Tuning a nanobody against a Legionella FAD-binding domain

The target is the FAD-binding PCMH-type domain of Legionella pneumophila UDP-N-acetylenolpyruvoylglucosamine reductase: VGGPAARLYKPANIDDLALFLSRLPFDEPLLWLGLGSNSLIRDGGFSGTVILTQGCLKEMTLLSDNCIRVEAGVSCASMARFSARNNLSGGEFWAGIPGTMGGALRMNAGCHGGETWQSVIEVQTINRRGEIRTRKPEEFEVAYRHVAGLGDEWFISAKLQLSPG

The starting binder is a 123-residue nanobody: QVQLQESGGGLVQAGGSLRLSCAASGQTSGIYAMGWFRQAPGKEREFVALIILSDGNAYYADSVQGRFTISRDNAETTVYLQMNSLKPEDTAVYYCAAFEPVYSADSEPKSYWGQGTQVTVSS

The site includes a target strand, Arg7 to Tyr9, and its flanking loops, along which the binder's CDR3 lies while also reaching helical Phe20 and Arg23. CDR1 meets target Lys10, while CDR2 and the framework cover target Leu33, Phe46, Leu52 and Gln54. Numbering is sequential along each chain, not by an antibody scheme.

All structures and binding outcomes here are computational estimates, not measurements. Each variant is made from the parent, the best design so far.

1. Problem: Binder Tyr59 lies against target Leu33, Gly34 and Leu52 and hydrogen-bonds to Gln54, while binder Glu100 and Pro101 graze target Leu8. What does Y59K+E100P+P101D do? Solution: It ranks far lower, with no reliable pose. Losing the aromatic packing may contribute, but the substitutions cannot be separated.

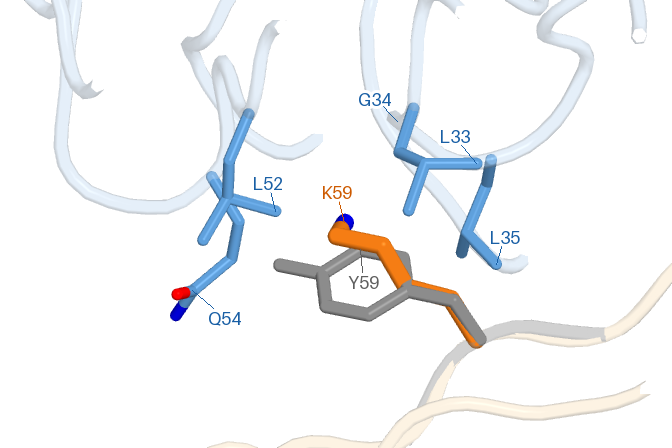
Y59K overlaid on the parent's pose near target Leu33, Leu52 and Gln54, with the old side chain gray, the new one orange and target residues blue. Dashes in these pictures mark polar contacts in a single prediction; the discussion ignores those that don't recur across predictions.

2. Problem: Binder Tyr103 and Ser104 skim the target, whereas Ser111 hydrogen-bonds to the backbone of target Ala6. How does Y103R+S104I+S111H fare? Solution: It scores far below the parent. No dependable complex emerges, so contacts cannot tell us why.

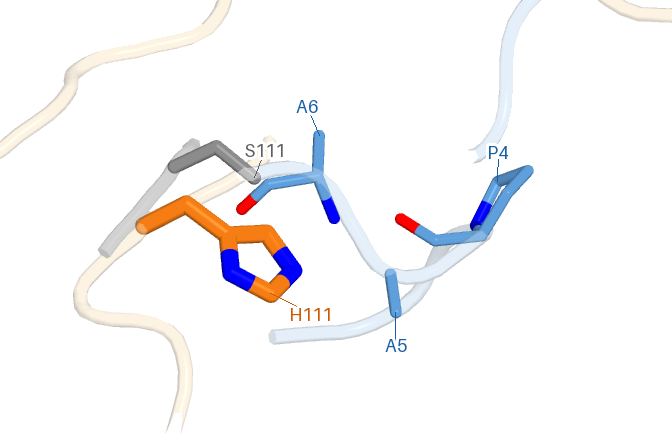
S111H beside target Pro4, Ala5 and Ala6.

3. Problem: Binder Phe99 rests on target Leu8, and binder Tyr103 and Lys110 make only glancing contacts. What follows from F99V+Y103W+K110Q? Solution: The variant ranks far worse and cannot be placed confidently. Valine may be too short to cover Leu8, though either companion could be responsible.

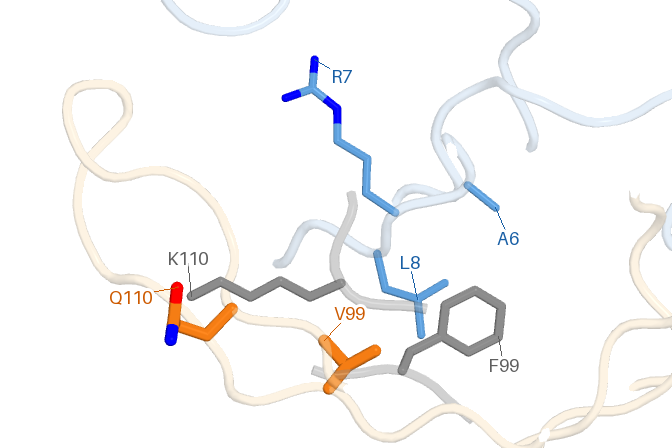
F99V and K110Q near target Ala6, Arg7 and Leu8.

4. Problem: Binder Ser54, in CDR2, has no consistent target contact. Does S54Y matter? Solution: It is expected to hurt. The tyrosine finds no steady partner, and packing is lost between binder Glu44 and target Ile41 and Arg42, and between binder Tyr59 and target Gln54. Apparently nothing repays those losses.

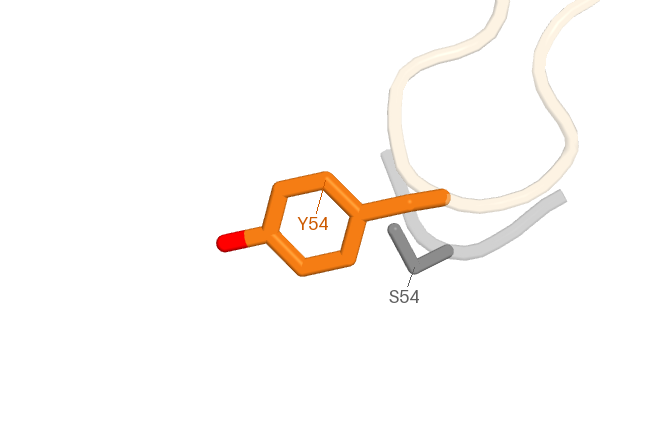
S54Y, with no target residue near enough to draw.

5. Problem: Binder Tyr32 hydrogen-bonds to target Lys10 and touches Leu52, while binder Phe99 covers target Leu8. What about Y32D+F99L? Solution: It ranks higher and becomes the parent. Asp32 forms a salt bridge with Lys10, and Leu99 still covers Leu8. The packing lost in variant 4 disappears here too, but the charge pair plausibly compensates, although neither substitution is tested alone.

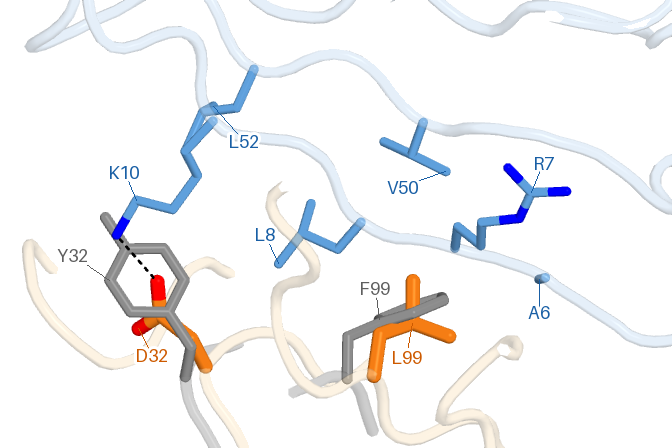
Y32D+F99L near target Leu8, Lys10 and Leu52.

6. Problem: Binder Leu99 contacts target Leu8, and binder Val102 pairs its backbone with that residue while leaning on target Arg7. Where does L99F+V102P rank? Solution: Far lower, without a trustworthy pose. Phe99 is compatible with the starting complex, so suspicion falls on proline, which lacks the amide hydrogen used in strand pairing.

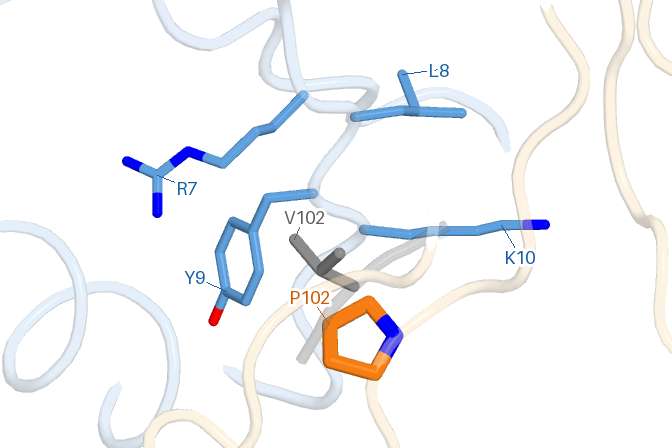
V102P alongside target Arg7 to Lys10.

7. Problem: Binder Ser104 brushes target Arg7 and Phe20, and binder Ser111 bonds to the backbone of target Ala6. Should S104I+S111Q help or hurt? Solution: It is expected to hurt greatly. Gln111 keeps that bond, but Ile104 has no steady contact. Binder Val102 gains a backbone bond to target Lys10, while binder Ala105 loses its hold on target Arg7 and Leu24, suggesting that CDR3 settles less favorably.

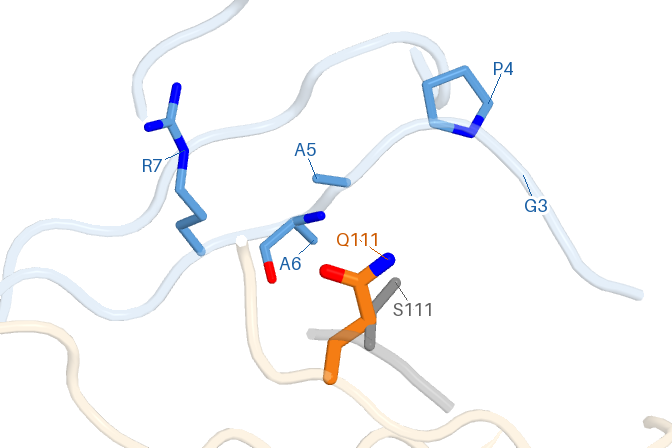
S111Q beside target Gly3 to Arg7.

8. Problem: Binder Tyr59 touches target Leu33 and Leu52 and hydrogen-bonds to Gln54. What does Y59I do? Solution: The variant is predicted to bind more weakly. Ile59 keeps target Leu33 and reaches Asn38, but gives up Leu52 and the hydrogen bond. Tyrosine's reach and hydroxyl probably both count.

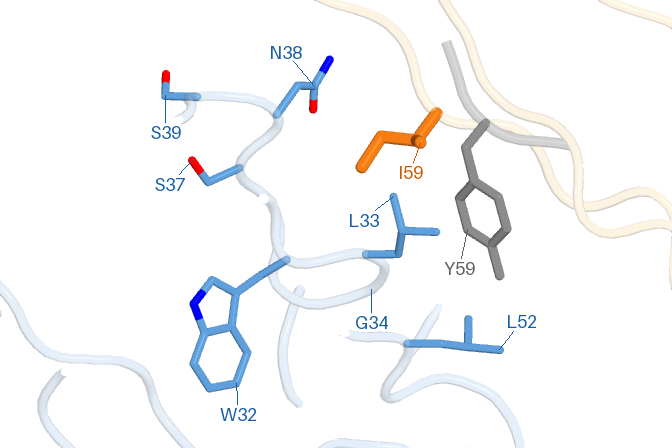
Y59I among target Leu33, Asn38 and Leu52.

9. Problem: Binder Ser107 only grazes target Arg7. How does S107R compare? Solution: It scores below the parent. Arg107 also just grazes Arg7, so the contacts offer no explanation, though repulsion between like charges is possible.

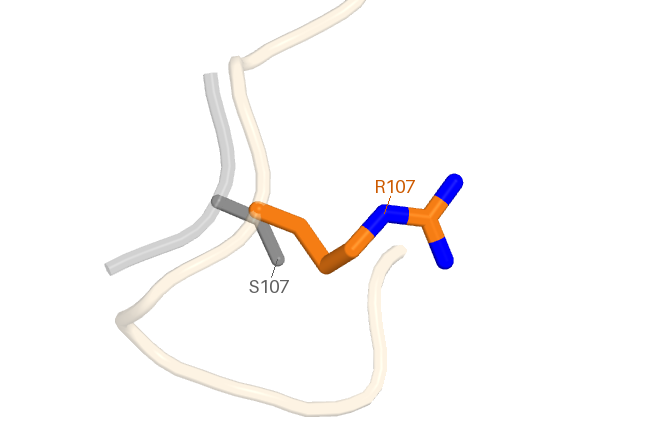
S107R, with no target residue within drawing distance.

10. Problem: Binder Pro101 sits against target Lys10. What happens with P101H? Solution: The design ranks worse. His101 merely brushes target Leu8. Binder Lys110 gains a backbone bond to target Ala6, but the binder loses its Asp32 salt bridge and Pro109's packing against target Arg7. Proline may hold the loop in a shape that supports both.

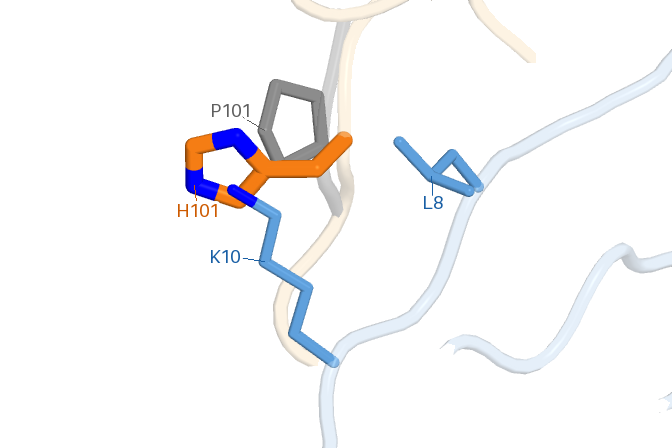
P101H near target Leu8 and Lys10.

11. Problem: Binder Asp32, Tyr59 and Val102 bond to target Lys10, Gln54 and Leu8, respectively. What comes of D32N+Y59P+V102T? Solution: It ranks far lower, and its placement is uncertain. Removing a charge and an aromatic ring together could disturb separate parts of the interface, but no single cause is isolated.

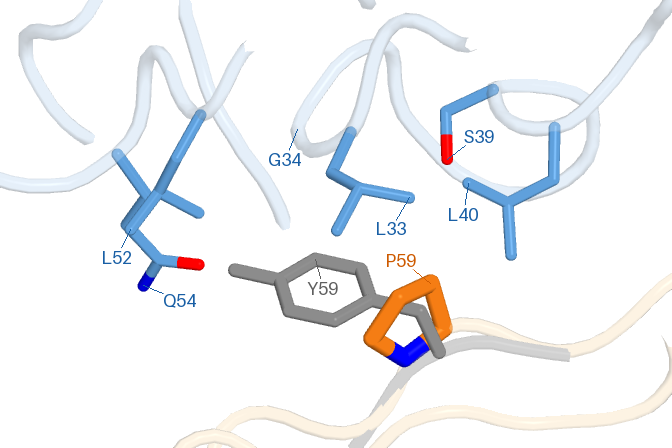
Y59P overlaid on the parent's pose near target Leu33, Leu52 and Gln54.

12. Problem: Binder Ala105 nestles against target Phe20, Arg23 and Leu24, and its backbone bonds to Arg7. How does A105P fare? Solution: It scores above the parent and is carried forward. Pro105 keeps all three packing partners, though the hydrogen bond is absent in this model. Its ring may stiffen the loop against this largely nonpolar patch.

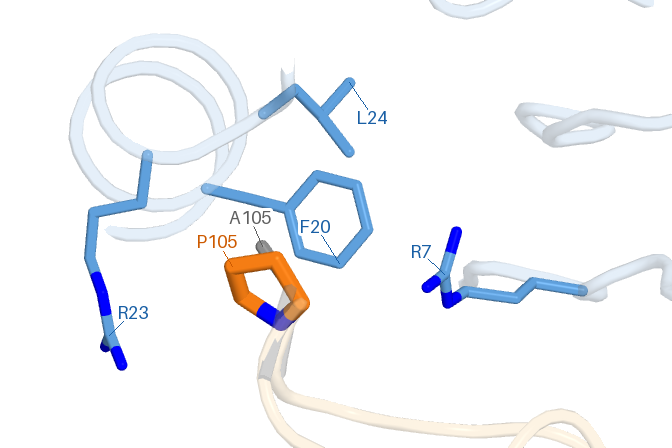
A105P near target Arg7, Phe20, Arg23 and Leu24.

13. Problem: Binder Ser54 now lightly touches target Lys10. What does S54Y do in this parent? Solution: It again ranks lower. Tyr54 only skims target Lys10 and Leu52, so the ring seems to add bulk without useful packing.

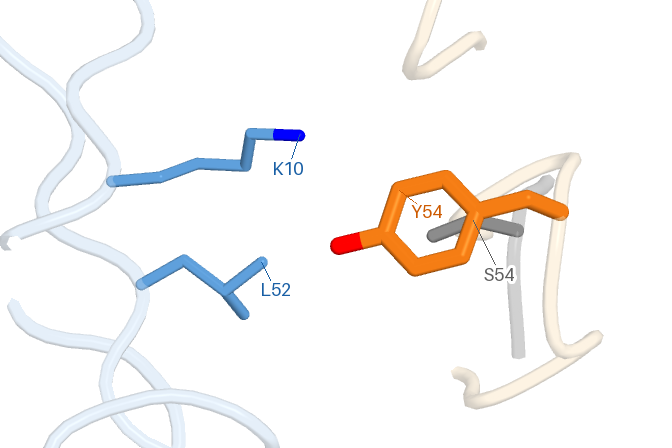
S54Y near target Lys10 and Leu52.

14. Problem: Binder Ser54 and Tyr103 make marginal contacts, while Ser111 bonds to the backbone of target Pro4 and Ala6. What about S54Y+Y103P+S111Y? Solution: It ranks better, and all three substitutions enter the parent. The pose shifts. Tyr54 packs against target Gln54 and Gly55 and hydrogen-bonds to Lys58, Tyr111 lies on target Ala5 while keeping the Ala6 bond, and Pro103 stays peripheral. Binder Phe47 trades target Leu31 for Ile41 and Phe46, binder Leu50 also reaches Phe46, and binder Glu44 loses contacts. Since S54Y alone ranks lower, its value probably depends on the new pose.

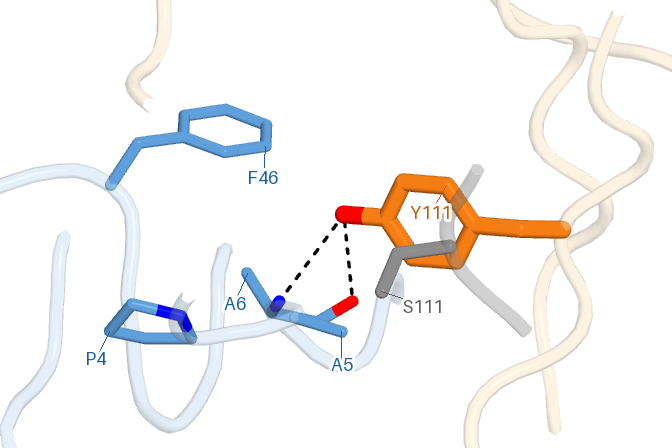
S111Y near target Pro4, Ala5, Ala6 and Phe46.

15. Problem: Binder Ile52 contacts target Leu52 and Gln54, binder Glu100 grazes target Leu8, and the backbone of binder Ser107 bonds to target Arg7. Where does I52F+E100I+S107G land? Solution: It scores far below the parent, with no convincing pose. Phenylalanine might crowd the interface and glycine might loosen CDR3, but both are conjectures.

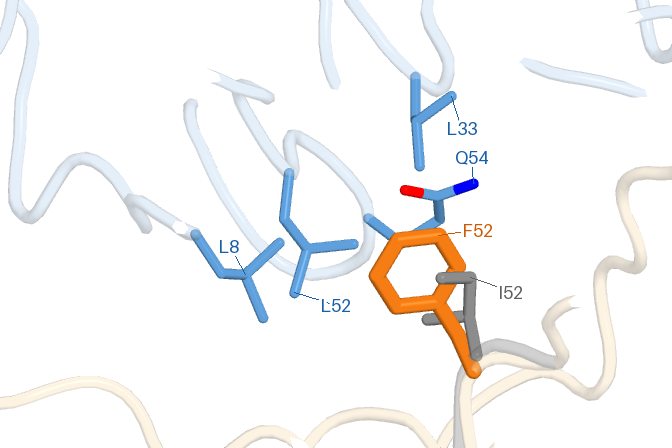
I52F overlaid on the parent's pose near target Leu33, Leu52 and Gln54.

16. Problem: Binder Asp55 rests against target Gln54, and binder Leu99 against target Phe46. What is the effect of D55K+L99Q? Solution: Binding is predicted to be much weaker, and no reliable complex forms. A polar amide may suit the hydrophobic patch poorly, or the new lysine may repel target Lys58.

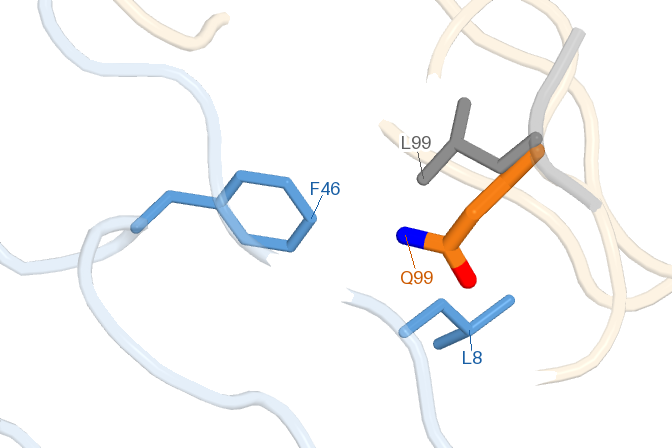
L99Q near target Leu8 and Phe46.

17. Problem: Binder Asn57 makes only faint contact with target Gln54. Does N57S change anything? Solution: It ranks higher and is kept. Ser57 touches Gln54 just as faintly, so the contacts leave the gain unexplained.

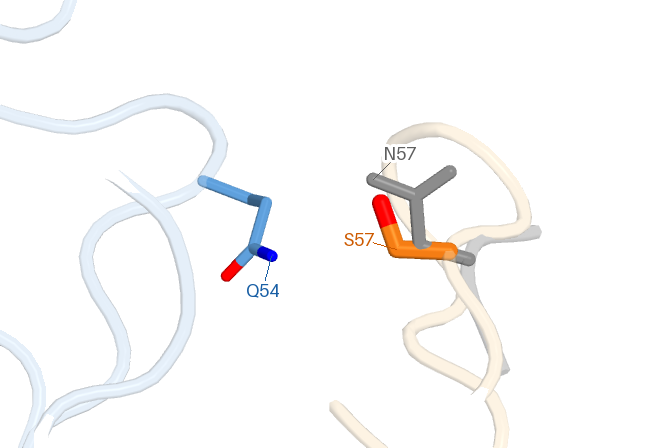
N57S beside target Gln54.

Variant 17 is the best design overall, carrying Y32D+S54Y+N57S+F99L+Y103P+A105P+S111Y. It ranks far above the start, and its interface is confidently predicted.

Final sequence: QVQLQESGGGLVQAGGSLRLSCAASGQTSGIDAMGWFRQAPGKEREFVALIILYDGSAYYADSVQGRFTISRDNAETTVYLQMNSLKPEDTAVYYCAALEPVPSPDSEPKYYWGQGTQVTVSS

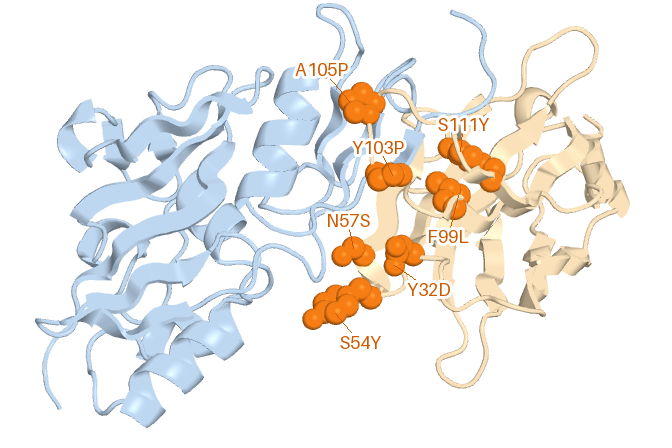
The final complex, with the target pale blue, the binder pale orange and side chains that differ from the start as orange spheres.

What, then, does this target want? The predictions favor a CDR3 that follows the target strand, with binder Val102 pairing its backbone with target Leu8, and a nonpolar Leu99 covering target Leu8 and Phe46. They favor proline at binder positions 101, beside the strand, and 105, against target Phe20, Arg23 and Leu24. Acidic side chains meet the target's positive charges in the final model: binder Asp32 pairs with Lys10, and the untested Asp106 with Arg23.

In CDR2, the predictions favor Tyr59, whose ring covers target Leu33 and whose polar groups bond to the target, alongside aliphatic Ile52 and a small Ser57. Binder Phe37, Phe47 and Leu50, never varied, surround target Phe46. Binder Tyr54 and Tyr111 are supported only as a package with Pro103.

The predictions disfavor S54Y alone, isoleucine at binder position 59, histidine at 101 and arginine at 107. Less certainly, because they come with other substitutions, they also argue against proline at 102, isoleucine at 104, a bulky ring at 52, and a short or polar side chain at 99.